The target is a putative transcriptional regulator from Clostridium perfringens.

Target sequence: MNYKVFTIDDIKEILKKASDKYKLDATQIPVDVLSFDEVHGFAGFEADYFSVKYKRKVNSIYLKPVRFVFADILFKYKFPAKFVEHIVMHEYCHYFTSNQTKRDCGHNKEFKEYCNILNIPYKAHIDLKEYTDENSKYNKEEVYKYSITCKQCGFSWNRKRIKSVSDFESYNKCPYCGRREFDIKVNY

Starting minibinder: MPELELDERTAEIRSDGDFRILRVDARDRSGRRHSVQLAIRKSNGRPTEDPLELLREYLREAQR

Structure prediction before any mutation:
Amino acid sequence: MNYKVFTIDDIKEILKKASDKYKLDATQIPVDVLSFDEVHGFAGFEADYFSVKYKRKVNSIYLKPVRFVFADILFKYKFPAKFVEHIVMHEYCHYFTSNQTKRDCGHNKEFKEYCNILNIPYKAHIDLKEYTDENSKYNKEEVYKYSITCKQCGFSWNRKRIKSVSDFESYNKCPYCGRREFDIKVNY
Amino acid sequence: MPELELDERTAEIRSDGDFRILRVDARDRSGRRHSVQLAIRKSNGRPTEDPLELLREYLREAQR
């Protein structure tokens, strides 16, 4: 079990790695620190959703990311590294989901689906107790049988199971661009 | 989107349920006046960004 006192730079490095891996840049979004009493949970992602109406028609719906917030206690005390990494990735998933749907999805079914795509455990509340045991499932490396890459945009993700590899393109679309052409690598 | 120049003195912001609504007059290249409206849905309980600044960013992107 790796415990550490995180820094803001550690948080930003996790976001940079996620940005590189999942092709959605989060490195320009401000990162703020608030007291634990002011943050709902340990972290949050904030965005504005807007539309513009011109000539009596709505032109577009746009997501404007505002900030990530993190509770100050994450930077004052030692926490399991995987716990903090999960907190950060949970908020990145809110950003990713909001960007793809142009809506605040909270913890609904769409958010759960994007957690699965990004290989993040789906939890409405991330519980520290689940990370204090080295044998807990949240502290184990996952090995995924399938690696899927979109031929159009290069977005890639992992699955433990695919019901039918030959029919995958018929039942699935790229979570990033919506195309249905894939390379599927079998890892074991 | 045509190139629009905002007359920011005409900007009005109101609340409408879960939305903040900005209305502002603008002129196109020919001098014709238009009404532009931006509606923002608040999310995550935090104060939203300034609607006028959001509209400026949107127009810059749309007009290149």
């Amino acid at each position: 079990m790796n415990y550490k006192v995180f820094t803001i730079d550690d948080i930003k490095e996790i976001l940079k790695k996620a940005s590189d891996k999942y092709k959605l840049d989060a490195t320009q979004i401000p990162v703020d620190v608030l007291s634990f009493d002011e943050v709902h949970g340990f972290a949050g992602f904030e965005a504005d959703y807007f539309s513009v109406k011109y000539k009596r028609k709505v032109n577009s719906i746009y997501l404007k990311p505002v900030r990530f917030v993190f509770a100050d206690i994450l930077f004052k005390y030692k926490f399991p590294a995987k716990f903090v990494e999960h907190i950060v990735m949970h908020e990145y998933c809110h950003y990713f989901t909001s960007n793809q749907t142009k809506r605040d999805c909270g913890h609904n079914k769409e958010f759960k689906e994007y957690c699965n795509i990004l290989n993040i455990p789906y939890k409405a509340h991330i519980d520290l107790k689940e990370y204090t045991d080295e044998n807990s499932k949240y502290n184990k490396e996952e090995v995924y049988k399938y690696s899927i890459t979109c031929k159009q945009c290069g977005f890639s993700w992992n699955r433990k199971r695919i019901k039918s590899v030959s029919d995958f393109e018929s039942y699935n679309k790229c979570p990033y661009c919506g195309r249905r052409e894939f390379d599927i690598k079998v890892n074991y | 989107m045509p190139e629009l120049e905002l007359d920011e003195r005409t900007a009005e912001i109101r609340s409408d349920g879960d939305f903040r609504i900005l209305r502002v007059d603008a002129r196109d290249r020919s001098g014709r006046r238009h009404s532009v409206q931006l509606a923002i849905r608040k999310s995550n309980g935090r104060p939203t960004e300034d609607p006028l600044e959001l509209l400026r960013e949107y127009l810059r992107e749309a007009q290149r």

All structures and binding effects described here are computational predictions, and none is an experimental measurement.

The first variant is Pro2Glu, and predicted affinity increases. In the binder's N-terminal loop, proline only rests against the target's Tyr54. Glutamate keeps that contact, adds a hydrogen bond to the tyrosine and forms a salt bridge with the target's Lys55. An acidic side chain seems well suited to a loop that offers both a hydroxyl and a positive charge. This variant becomes the incumbent.

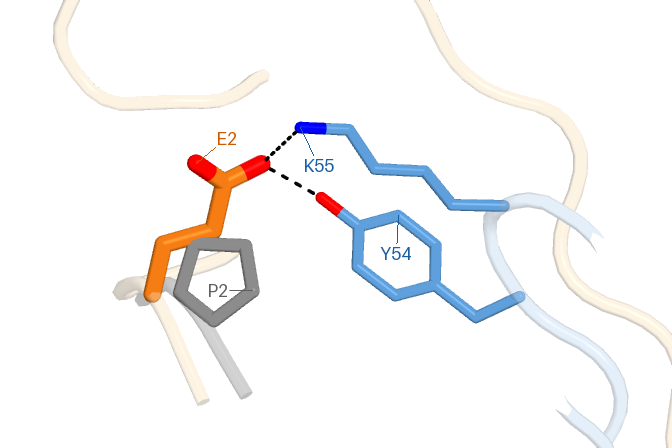
Pro2Glu beside target Tyr54 and Lys55, with the old side chain in gray, the new one in orange and target residues in blue. Here and below, any dashes link polar atoms that lie close in one sampled model; the description keeps to bonds found in a majority of the models.

Gln37Glu leaves predicted affinity about the same. Position 37 lies in the binder's third strand and hydrogen bonds to the target's Lys53, backbone to backbone. Glutamate does this just as glutamine does, and its charge finds no salt bridge with the lysine. The incumbent stays.

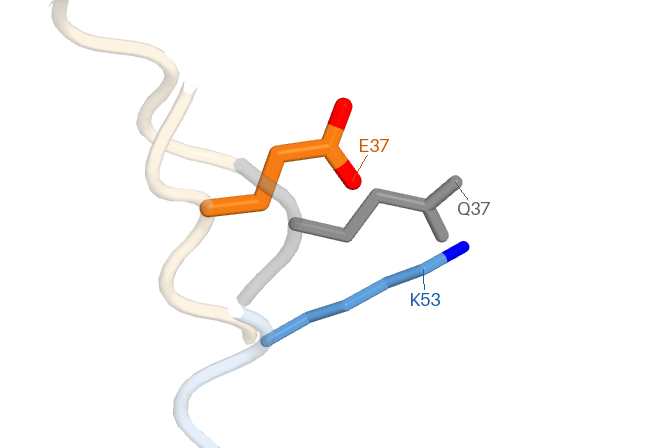
Gln37Glu with target Lys53.

With Ser35Pro/Tyr58Phe, predicted affinity increases. Position 35, in the third strand, only grazes the target's Lys53 and Tyr54, whether it is serine or proline. On the binder's helix, Tyr58 lies against the target's Phe50, Val52 and Asn59, hydrogen bonding to the asparagine. Phenylalanine gives up Asn59, keeps Phe50 and Val52, and gains the target's Tyr62. Elsewhere, binder Ile40 picks up contact with target Asp48. A purely hydrophobic ring may sit better on this nonpolar patch, although the proline could also contribute by stiffening the backbone. Both mutations are carried forward.

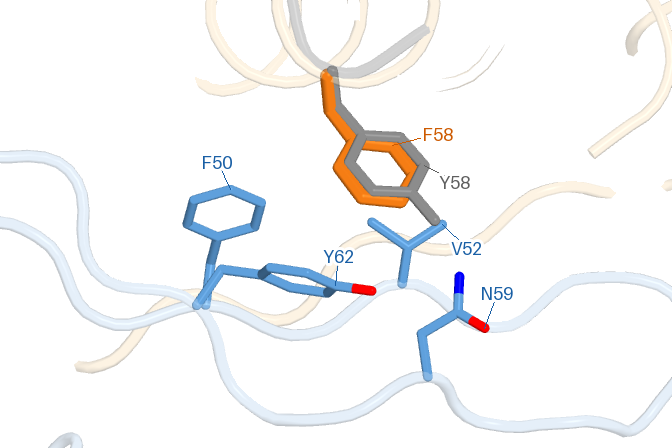
Tyr58Phe among target Phe50, Val52, Asn59 and Tyr62.

Next is Gln37Met/Leu38His, for which predicted affinity decreases sharply. The complex cannot be modelled reliably, so only the old contacts offer clues. Binder Gln37 pairs with target Lys53 through its backbone, which methionine could in principle also do, while binder Leu38 presses against the target's Phe50 and Val52. A polar imidazole on that hydrophobic surface is the likelier problem, but the two effects cannot be separated.

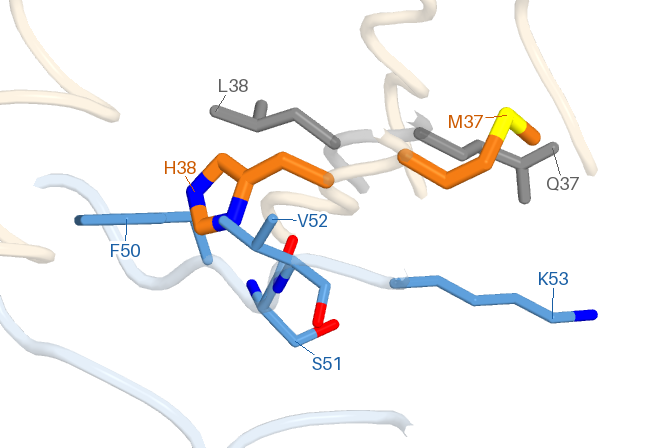
Gln37Met/Leu38His overlaid on the incumbent's pose, with target Phe50, Ser51, Val52 and Lys53.

Glu2Lys/Glu57Tyr brings a large decrease in predicted affinity, and the binder's placement becomes uncertain. In the incumbent, each of these glutamates pairs with a target lysine: Glu2 with Lys55, and Glu57, on the helix, with Lys64. Lysine at position 2 would put a positive charge beside another, and tyrosine at 57 has no charge to offer. Losing both salt bridges is a plausible cause.

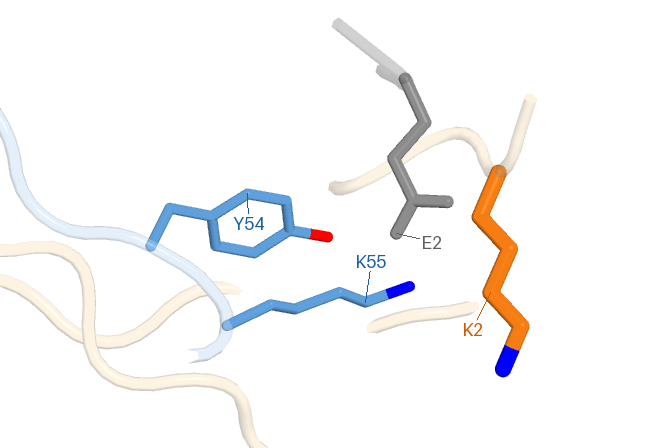
Glu2Lys overlaid on the incumbent's pose, near target Tyr54 and Lys55.

Gln37Glu comes up again, now on the incumbent carrying Pro35 and Phe58, and predicted affinity is essentially unchanged. The backbone hydrogen bond to the target's Lys53 persists and the side chain adds no interaction, so the mutation is not kept.

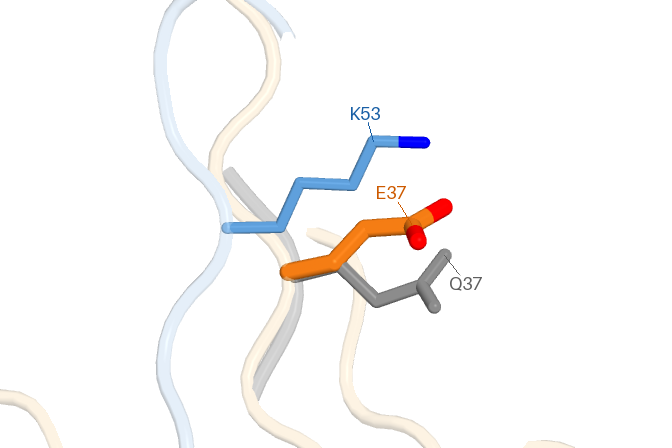
Gln37Glu next to target Lys53.

For Glu2Asn/Leu55Ile, predicted affinity decreases steeply, with no dependable model of the complex. Asparagine is shorter than the binder's Glu2 and neutral, so it cannot keep the salt bridge to target Lys55 and may not reach Tyr54. On the binder's helix, Leu55 touches the target's Val52. Isoleucine is similarly hydrophobic, but it branches closer to the backbone and could alter that fit. Either mutation might be responsible.

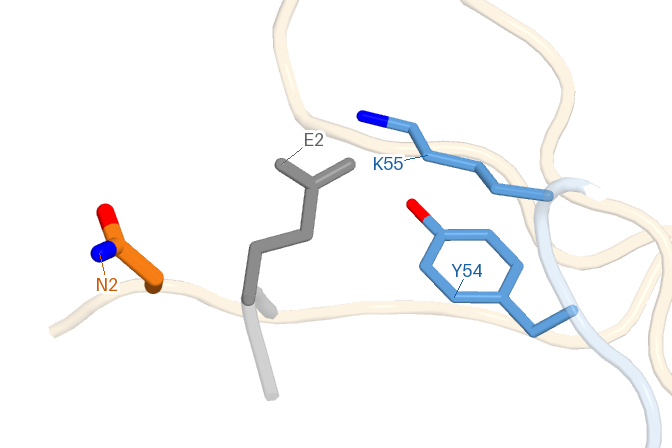
Glu2Asn overlaid on the incumbent's pose, with target Tyr54 and Lys55.

The variant Gln37Lys/Ile40Tyr also shows a large decrease in predicted affinity, and its binding mode is unresolved. Both positions belong to the binder strand that pairs with the target. Lysine at 37 would bring a positive charge near the target's Lys53. Ile40 fits against the target's Asp48 and Phe50, where a tyrosine ring may be too bulky. The incumbent is retained.

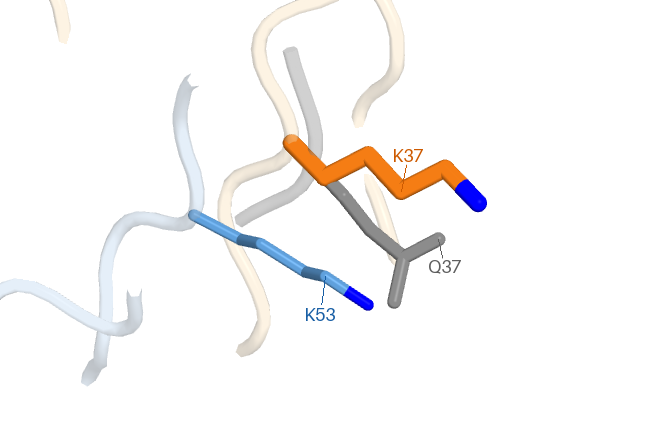
Gln37Lys with target Lys53.

Phe58Asp on its own decreases predicted affinity greatly. The binder's phenylalanine covers the target's Phe50, Val52 and Tyr62. Aspartate still touches Val52 and Tyr62 and makes a hydrogen bond to target Ser60, but it loses Phe50. The effects spread: binder Ile40 loses contact with target Asp48, Leu54 loses contact with target Lys64, and Arg46 loses its salt bridge to target Glu46. Binder Arg41 gains a salt bridge to target Asp104 and Lys42 now touches Asp48, but these evidently do not compensate. Since tyrosine and phenylalanine both work at position 58, the patch appears to favor a large ring over a small charged group.

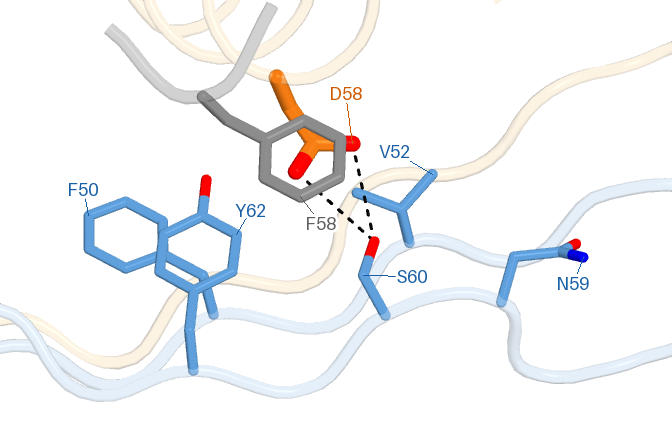
Phe58Asp with target Phe50, Val52, Asn59, Ser60 and Tyr62.

With Val36His/Ser43Trp/Arg46Asn, predicted affinity decreases heavily, and the binder cannot be positioned with any certainty. Its Val36 only skims target residues 52 to 54, and its Ser43 sits in a loop at the fringe of the target's Ala47 and Asp48. Both are replaced by larger rings that may crowd the interface or disturb the fold. The clearest loss is binder Arg46, whose salt bridge to target Glu46 asparagine cannot reproduce, though its share of the result is unknown.

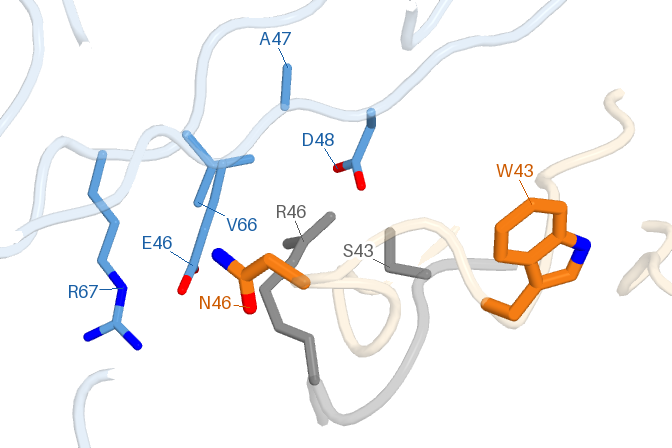
Ser43Trp and Arg46Asn overlaid on the incumbent's pose, with target Glu46, Ala47, Asp48, Val66 and Arg67.

Glu2Asn/Leu4Phe/Ile40Met gives a large decrease in predicted affinity and no trustworthy pose. The binder again loses the charge that pairs with target Lys55, while Leu4, which leans on target Tyr54, becomes bulkier. Methionine at 40 replaces a branched, strand-favoring side chain with a flexible one beside the target's Asp48 and Phe50. Every replacement of Glu2 so far has fared badly, which suggests that it matters, but each came with other mutations.

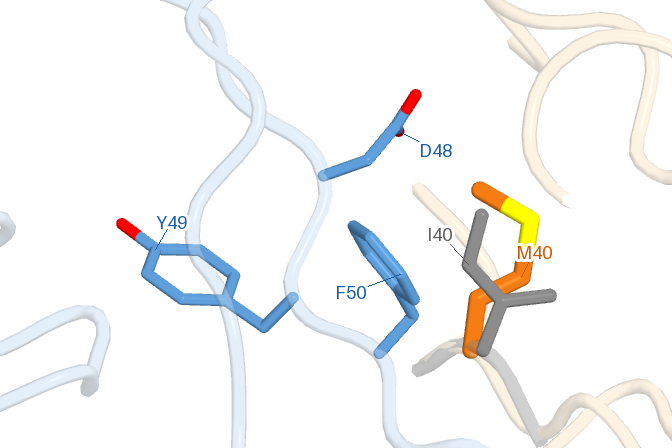
Ile40Met overlaid on the incumbent's pose, with target Asp48, Tyr49 and Phe50.

For Gln37Glu/Arg41Leu/Glu49Thr, predicted affinity increases substantially. Binder Glu37 keeps the usual backbone bond to target Lys53. At position 41, leucine preserves arginine's backbone hydrogen bond to the target's Tyr49 and adds side-chain packing against it. In the binder loop that follows, Glu49 sits close to the target's Asp48, one negative charge against another. Threonine removes that repulsion and hydrogen bonds to Asp48, with its backbone also taking part, and binder Ser43 gains a hydrogen bond to the same aspartate. Gln37Glu was neutral alone, so the gain probably comes from Leu41, Thr49 or both. All three mutations enter the new incumbent.

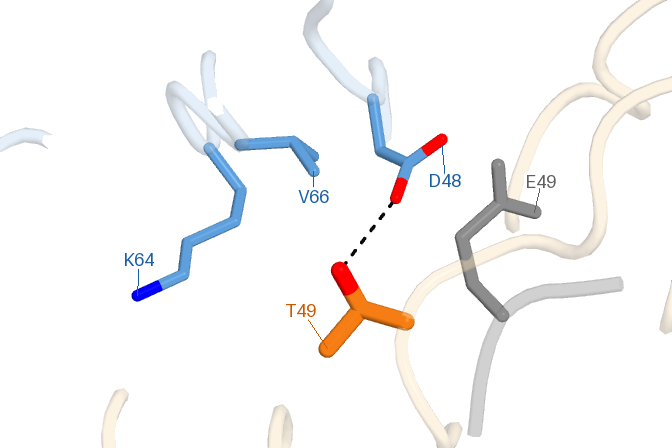
Glu49Thr with target Asp48, Lys64 and Val66.

Ile40Asn/Leu41Pro decreases predicted affinity by a wide margin. Binder Asn40 only brushes the target's Tyr49 and Phe50, whereas isoleucine packs firmly on Asp48 and Phe50. Proline at 41 has no amide hydrogen and suits a paired strand poorly, and both the backbone bond and the packing on target Tyr49 disappear. Binder Ser43 also lets go of target Asp48, and Arg46 of target Glu46, although binder Leu54 now touches Asp48. This end of the interface seems to come loose, and the incumbent stands.

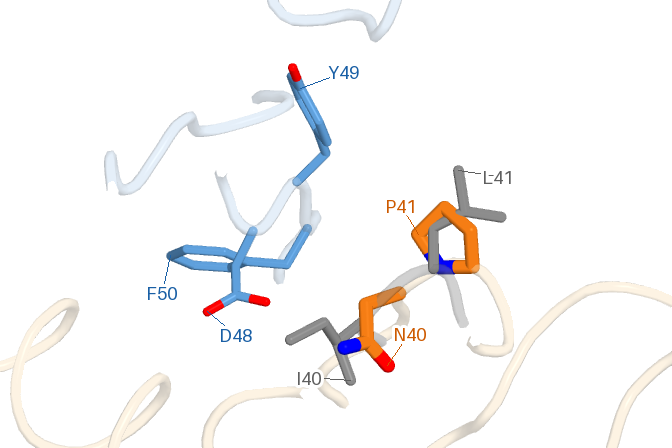
Ile40Asn/Leu41Pro with target Asp48, Tyr49 and Phe50.

With Pro35Leu/Leu38Asp, predicted affinity decreases strongly, and the modelled complex is too uncertain to read. Binder Pro35 makes only glancing contact with target residues 53 to 55, so its replacement is hard to judge. Aspartate at 38 would put a charge where leucine covers the target's Phe50 and Val52. Burying a carboxylate there is probably costly, much as at position 58.

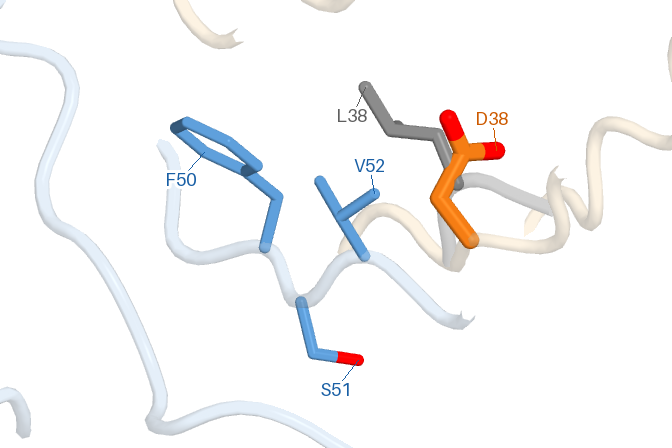
Leu38Asp overlaid on the incumbent's pose, with target Phe50, Ser51 and Val52.

Leu4Phe/Leu38Gln produces a large decrease in predicted affinity, again without a well-defined pose. Phenylalanine may not fit where binder Leu4 meets target Tyr54, and glutamine brings a polar amide to the target's Phe50 and Val52. Histidine, aspartate and glutamine at position 38 all accompany large losses, which points to a need for a hydrophobic side chain, though none was tested alone.

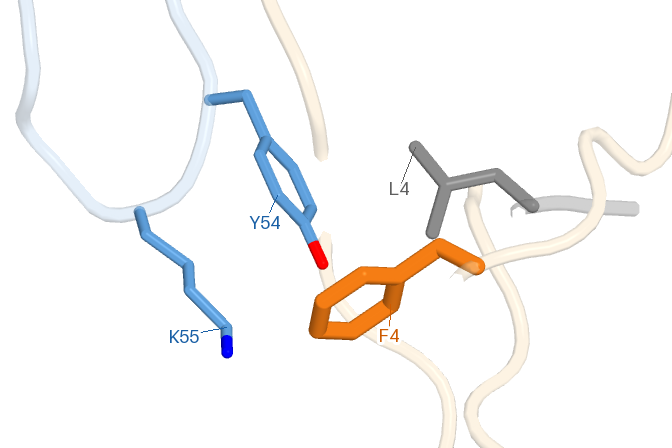
Leu4Phe overlaid on the incumbent's pose, near target Tyr54 and Lys55.

The best design overall is the incumbent carrying Pro2Glu/Ser35Pro/Gln37Glu/Arg41Leu/Glu49Thr/Tyr58Phe. Its interface is modelled with confidence, and its predicted affinity is far higher than that of the starting binder.

Final sequence: MEELELDERTAEIRSDGDFRILRVDARDRSGRRHPVELAILKSNGRPTTDPLELLREFLREAQR

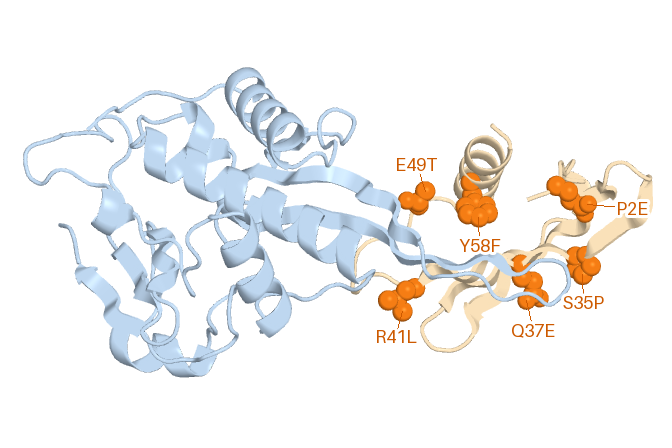
The whole final complex, with the target in pale blue, the binder in pale orange and side chains that differ from the start as orange spheres.

The predictions favor a binder that pairs a strand with the target's, using the backbone of residues 37, 39 and 41 to meet target Lys53, Ser51 and Tyr49. Glutamine and glutamate serve about equally at 37. Around this pairing, they favor hydrophobic side chains: binder Leu38, Ile40, Leu54, Leu55 and an aromatic residue at 58 over the target's Phe50, Val52 and Tyr62, plus Leu41 against target Tyr49.

At the edges, the favored chemistry is complementary charge and hydrogen bonding. Binder Glu2 and Glu57 meet the target's Lys55 and Lys64, while Met1, Leu4 and His34 gather around its Tyr54. At the acidic end, binder Arg46 pairs with target Glu46 and Asp48, and the small hydroxyl residues Ser43 and Thr49 bond to Asp48.

The clearest thing to avoid is aspartate at position 58. With less certainty, because the mutations came in combination, the predictions also disfavor polar residues at 38 and 40, proline at 41, extra bulk at 4 and 40, an acid beside target Asp48, and giving up the salt bridges at the edges.